The target is DNA topoisomerase IV.

Target sequence: MKKLLLLPLLLLFISCYNVERDCKDFRTGKFSFEYEVDGVKKTTVFERNDSLEIETYDGKTDTASIRWINDCEYILKKLHPKNMAEEKSIEMKILTTSENTYTFEFGMVGIPGKQKGIVTKLAD

Starting minibinder sequence: SKIKKYIAKTKKESESLNESYSPAFAPVELRALAYELVKEIVKDFKNKEELLEIFSEIIEKEQEKGINSSMPLNELLNIILSKIEKFVESQ

This is the structural model for those sequences.
């Protein structure tokens, strides 16, 4: 009985061991992000290379430039902003990584409050 | 009033939130629009820092409620702006 409790505790240590991340594995590639709008779950697919992040949604393309601050943090700036809020940069911060997913937070630079999410890497 | 003009301008700028190519960013864009309004409203007040904290808390709490209830973002913005306006009018 008590030795069975030690096994779940060991699994917790394995999870903690994976909290620190190799963000470089997610620097480029093809990814998906699931989010919720108006109670409906939606998925967007985006690509990231050394200079651009490109999202396609509903047949439209949204392109942003990338500037990495460090291995785990980068700044997005939309190339074709539609309003003054979109002229502000978006800060992206990878929080945890696993084999093919990462968690992250994002928000507008200089604006309090962040959103969190999970991204799945689909291809290199 | 001057505050009503700022609120109307902010509502007009928010119309593009529904036209975003990446609607996943619309909630943080809404937050930015609300915070820019708050900065304009409070800049002439003696208790500017206190008002910033109060309005920031309103924005964050109402946004969390609206997201959790799957509220449309334009409705959520209207609620936030109405609460800010009512607070200012009560001062």
């Amino acid at each position: 009985m008590k030795k069975l409790l030690l096994l779940p505790l060991l699994l917790l240590f394995i999870s903690c061991y994976n909290v620190e991340r190799d963000c470089k594995d997610f620097r480029t590639g093809k990814f998906s992000f699931e989010y919720e709008v108006d109670g409906v779950k939606k998925t967007t697919v985006f690509e990231r290379n050394d200079s651009l992040e490109i999202e396609t949604y509903d047949g439209k393309t949204d392109t942003a430039s990338i500037r990495w601050i460090n291995d785990c943090e980068y700044i997005l700036k939309k190339l074709h902003p539609k309003n003054m809020a979109e002229e502000k940069s978006i800060e992206m911060k990878i929080l945890t990584t696993s084999e093919n997913t990462y968690t992250f937070e994002f928000g507008m630079v200089g604006i309090p409050g962040k959103q969190k999410g999970i991204v799945t890497k689909l291809a290199d | 009033s001057k505050i009503k003009k700022y609120i109307a301008k902010t509502k007009k700028e928010s119309e593009s939130l529904n036209e975003s190519y990446s609607p996943a960013f619309a909630p943080v864009e809404l937050r930015a629009l609300a915070y820019e309004l708050v900065k304009e409203i409070v800049k002439d007040f003696k208790n500017k820092e206190e008002l910033l904290e109060i309005f920031s808390e309103i924005i964050e709490k109402e946004q969390e409620k609206g997201i959790n209830s799957s509220m449309p973002l334009n409705e959520l913005l209207n609620i936030i702006l109405s609460k800010i306006e009512k607070f200012v009018e009560s001062q």

All structures and outcomes here are computed predictions about the binding interface, not measurements.

The first variant combines P23V and E29K, for a predicted loss against the starting design, our baseline. In that baseline, the binder's Pro23 rests against target Tyr35 and Tyr57, and its Glu29 forms a salt bridge with target Lys78. A lysine could repel Lys78, but the variant cannot be placed reliably on the target, so the cause is uncertain.

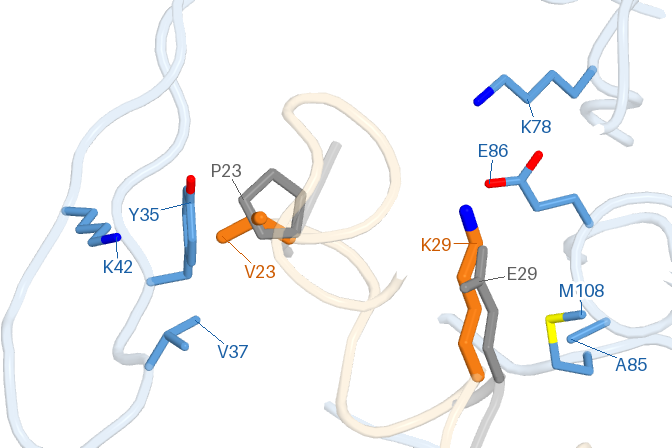
E29K and P23V with target Tyr35, Lys78 and Glu86; old side chains are gray, new ones orange and target residues blue. Throughout, dashed lines are the polar contacts of just the one model drawn; the discussion ignores those that don't recur across predictions.

P23D with E36K brings a large predicted loss. The proline ring goes again, along with the binder's Glu36, which pairs with target Lys88. Putting a charge beside aromatic rings and a lysine beside a lysine could both hurt, though again there is no trustworthy model of the complex.

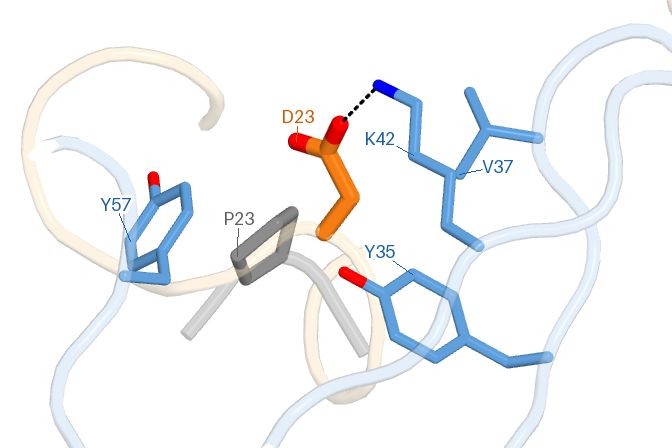
P23D near target Tyr35, Val37, Lys42 and Tyr57.

K12D and P27I leave the prediction essentially unchanged, and neither is kept. Binder position 12 has no lasting contact with either side chain. In helix 2, Ile27 sits against target Gln115, which the proline only grazes, but the closer fit brings no evident benefit.

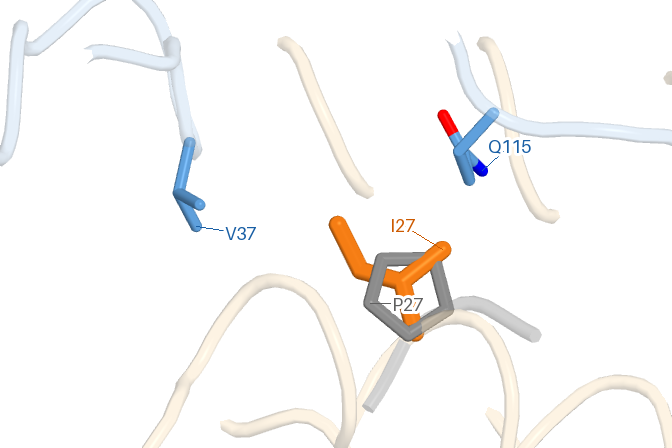
P27I with target Val37 and Gln115.

Pairing E29M with E36D gives a predicted gain and a new baseline. The binder's Met29 gives up the salt bridge to target Lys78, but stays against Met108 and now packs against Glu86, whose negative charge lay close to the old glutamate. Relief of that repulsion may help. The binder's shorter Asp36 retains the salt bridge to target Lys88, and either substitution could be responsible.

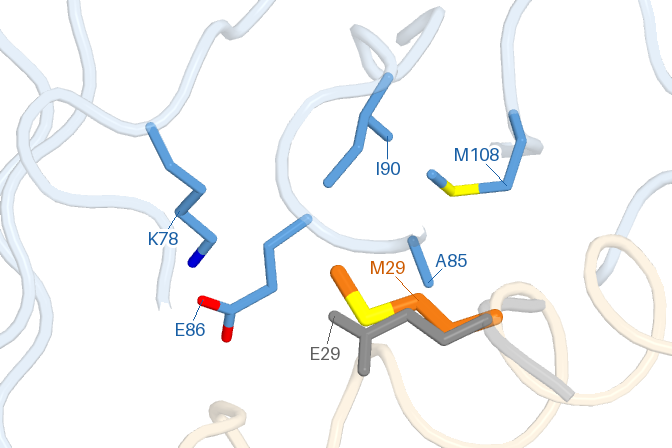
E29M among target Lys78, Glu86 and Met108.

With A26V and S70H, the prediction holds level and the baseline stays. Binder position 26 remains off the interface. In a binder loop, Ser70's hydrogen bond to target Glu36 gives way to a glancing contact between His70 and target Asp38, suggesting that the bond is dispensable.

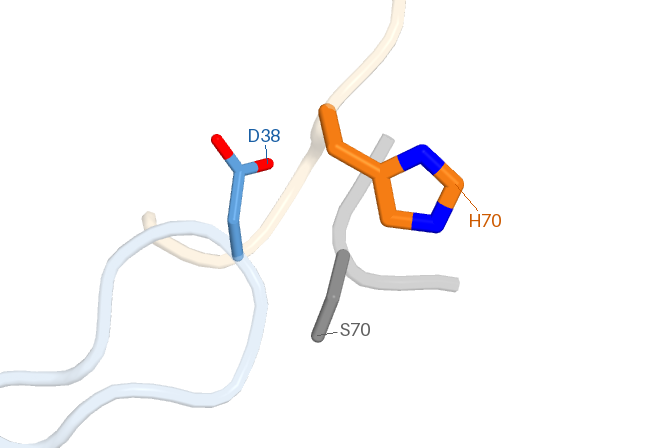
S70H near target Asp38, with the old binder overlaid on the new pose.

S14A plus S22N also makes no appreciable predicted difference and is set aside. Binder position 14 makes no stable contact. The binder's Asn22 keeps serine's hydrogen bond to target Glu55 and adds bonds to Thr44 and the Tyr57 backbone, so extra hydrogen bonds do not automatically improve a design.

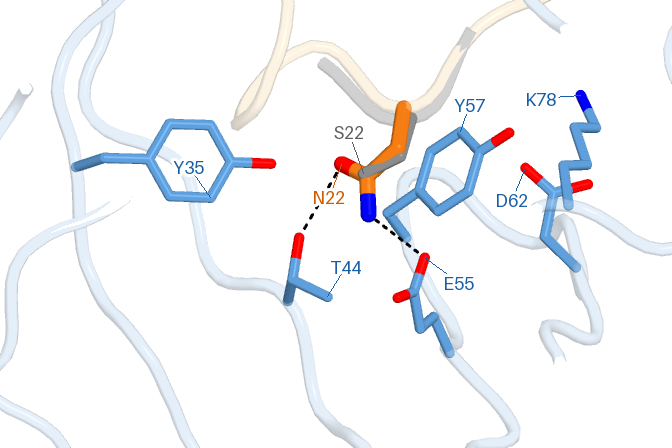
S22N with target Thr44, Glu55 and Tyr57.

S22N returns alongside Q63M, and the result is a predicted gain. Both join the baseline. The amide of binder Asn22 again links target Thr44 and Glu55, while binder Phe25 gains packing against target Glu55 and Leu76. Position 63, in binder helix 3, has no persistent contact before or after, so the contacts do not clearly explain why this pairing fares better.

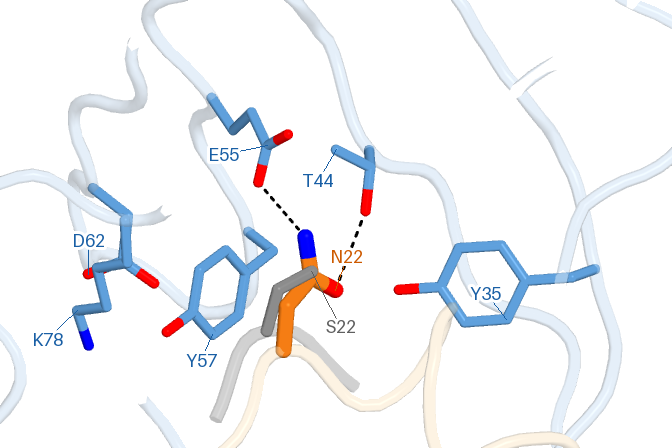
S22N amid target Tyr35, Thr44, Glu55 and Tyr57.

F25I and A32Q produce a large predicted loss. In helix 2, the binder's Phe25 spreads across target Glu55, Leu76, Ile90, Met92 and Phe106, whereas isoleucine reaches only Ile90 and Phe106. This mostly hydrophobic patch probably suits a broad ring better than a short branched chain. Binder Gln32 touches more of the target than alanine does, but may carry its own cost.

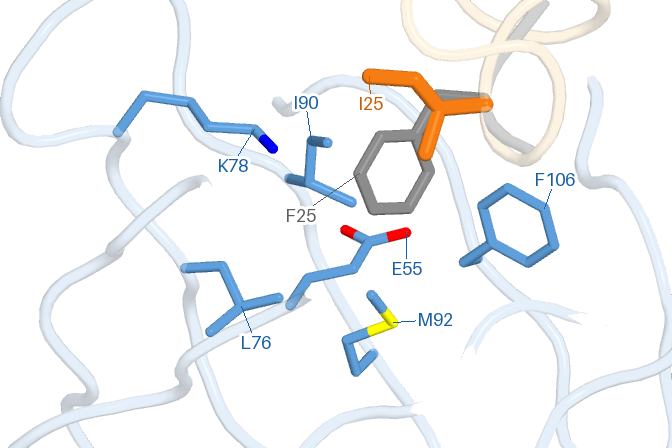
F25I against target Leu76, Ile90, Met92 and Phe106.

Combining Y21D with A32Q likewise gives a large predicted loss. The binder's loop residue Tyr21 lies against target Ala85 and Glu86 and hydrogen-bonds to their backbone. Aspartate forms a salt bridge with target Lys82 instead, but brings negative charge near Glu86. Because binder Gln32, here against target Lys88 and Met108, appears in this loss and the previous one, neither can be pinned solely on removing a ring.

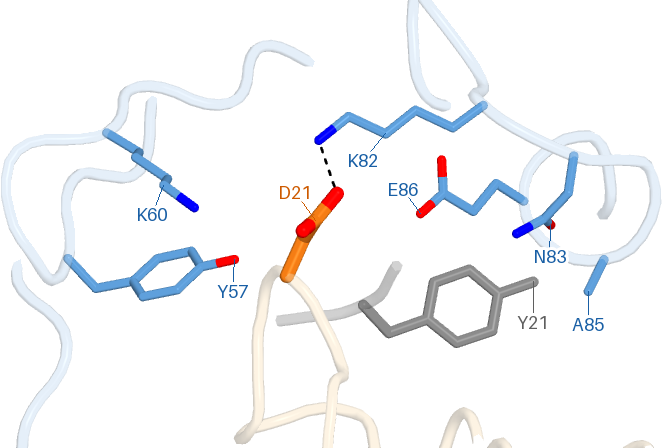
Y21D near target Lys82, Ala85 and Glu86.

For P27S with D36E, the predicted loss is large. Binder Ser27 scarcely reaches target Gln115, where proline packs, and the bond from binder Asn22 to target Thr44 disappears. The binder's Glu36 still pairs with target Lys88, so charge is an unlikely explanation. Losing proline's rigidity or lengthening the acidic side chain may shift helix 2.

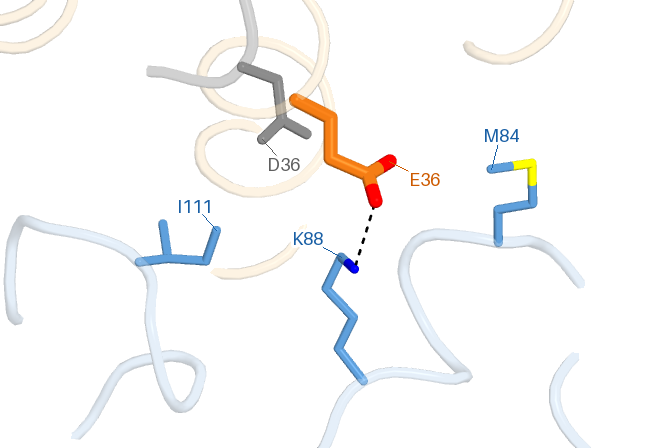
D36E with target Met84, Lys88 and Ile111.

A24N and R31T together cause a large predicted loss. The binder's small Ala24 fits against target Phe33 and Tyr35. Asparagine loses the Tyr35 contact and bonds to target Thr44, while binder Asn22 loses that same partner, hinting at competition. Farther along the helix, Thr31 lacks arginine's hydrogen bond to target Gln115 and only brushes the surface.

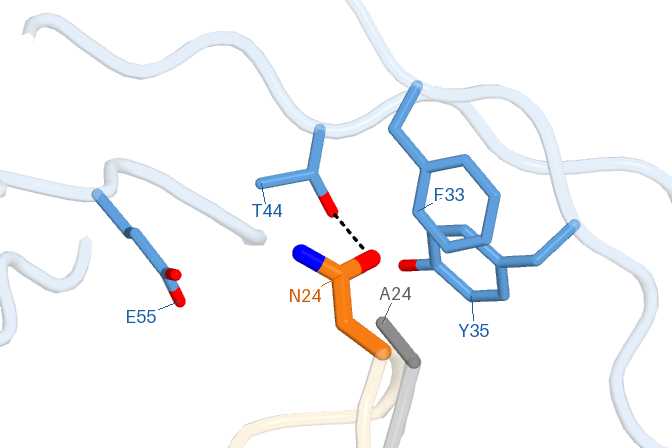
A24N beside target Phe33, Tyr35 and Thr44.

Next come Y21L and P23Q, a predicted loss. Binder Leu21 has no hydroxyl to offer the target backbone and makes only faint contact with Glu86. Binder Gln23 finds hydrogen bonds to target Lys42 and Tyr57, but these apparently do not make up for the tyrosine's contacts and the proline's fit.

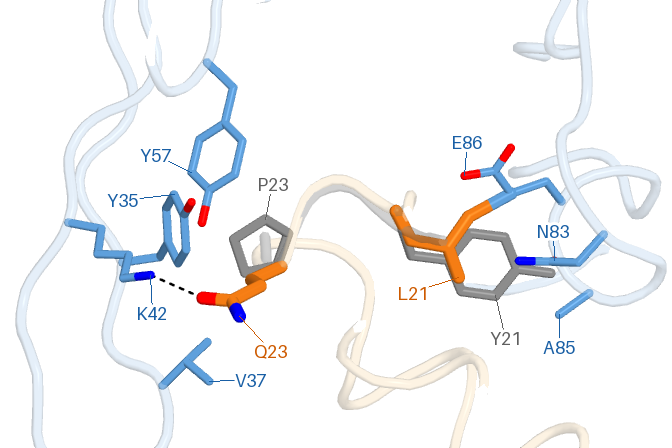
Y21L and P23Q with target Tyr35, Lys42, Tyr57 and Glu86.

The variant carrying E60D and L73P shows a large predicted loss. In binder helix 4, the backbone of Leu73 hydrogen-bonds to target Asp38, and that contact vanishes with proline. Proline lacks a backbone NH and can distort a helix, making it the likelier cause, since binder Glu60 only skims target Pro112 and Gly113 before shortening removes the contact.

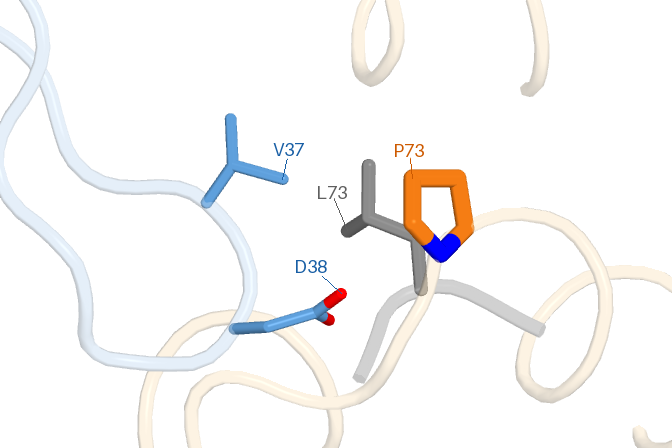
L73P next to target Val37 and Asp38.

A24S with R31F registers a predicted loss. Binder Ser24 still touches target Phe33 and Tyr35, but brings a polar hydroxyl to their rings. Binder Phe31 lies along target Ile111, Pro112 and Gly113 without arginine's bond to Gln115. Either change might outweigh the added packing.

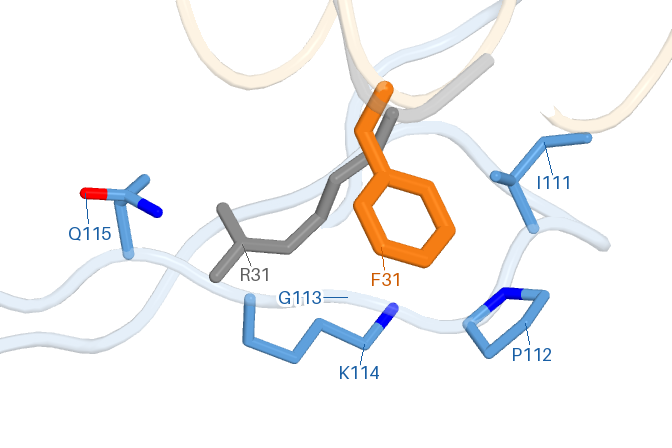
R31F along target Ile111, Pro112, Gly113 and Gln115.

R31N and A32M deliver a predicted gain, and both enter the baseline. Binder Asn31 replaces the bond to target Gln115 with one to the Pro112 backbone, keeping a polar anchor that threonine and phenylalanine lack. Binder Met32 reaches target Lys88 and Met108 as well as alanine's partner, Ile111. Glutamine can reach these too, so methionine's nonpolar character may matter, though neither substitution is tested alone.

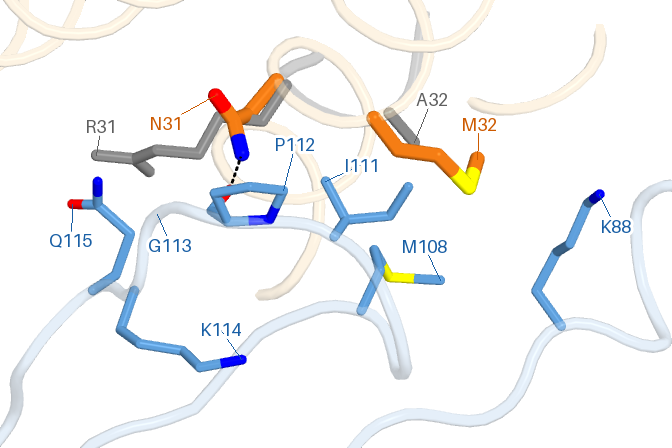
R31N and A32M with target Lys88, Met108, Ile111 and Pro112.

Introducing N22D and L73K leads to a large predicted loss. In the baseline, binder Asn22 hydrogen-bonds to target Tyr35, Thr44 and Glu55. Aspartate loses those bonds and sits near the negative Glu55 and Asp62, despite gaining a salt bridge to target Lys78. Binder Lys73 preserves the backbone bond to target Asp38, which points to position 22 as the likelier problem.

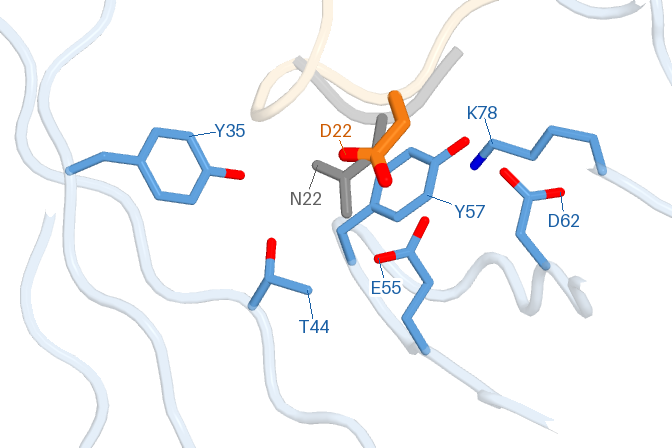
N22D among target Thr44, Glu55, Asp62 and Lys78.

The best design carries S22N, E29M, R31N, A32M, E36D and Q63M, a large predicted gain over the start.

Final sequence: SKIKKYIAKTKKESESLNESYNPAFAPVMLNMLAYDLVKEIVKDFKNKEELLEIFSEIIEKEMEKGINSSMPLNELLNIILSKIEKFVESQ

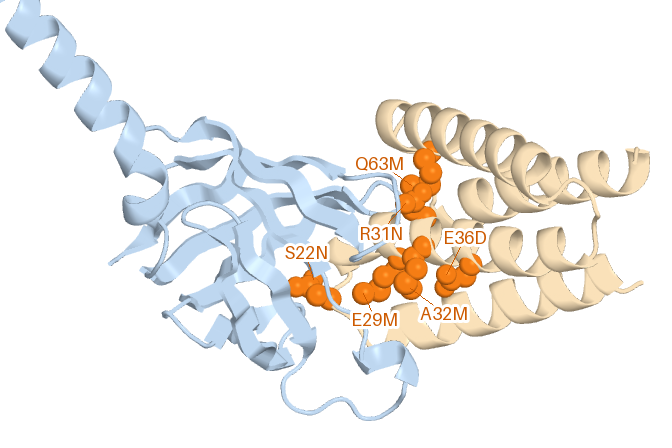
The whole final complex, with the target pale blue, the binder pale orange and side chains that differ from the start as orange spheres.

For this target, the predictions favor an interface carried by binder helix 2 and the loop before it, although paired substitutions make each position's preference an inference. In the loop, they favor tyrosine at 21 and a neutral hydrogen-bonding residue at 22, facing target Thr44 and Glu55. The helix does best with proline at 23 and a small nonpolar residue at 24 against the target's aromatic rings, then phenylalanine at 25 over target Ile90, Met92 and Phe106.

Farther along, the favored binder keeps Pro27 and covers the target's Met108 and Ile111 region with Val28, Met29, Met32 and Tyr35. It also has a hydrogen-bonding side chain at 31, an aspartate at 36 for target Lys88, and a backbone at 73 free to bond with target Asp38. The predictions disfavor negative charge at binder positions 21 to 23, lysine at 29 or 36, polar replacements at 24 or 32, a smaller side chain at 25, and proline at 73.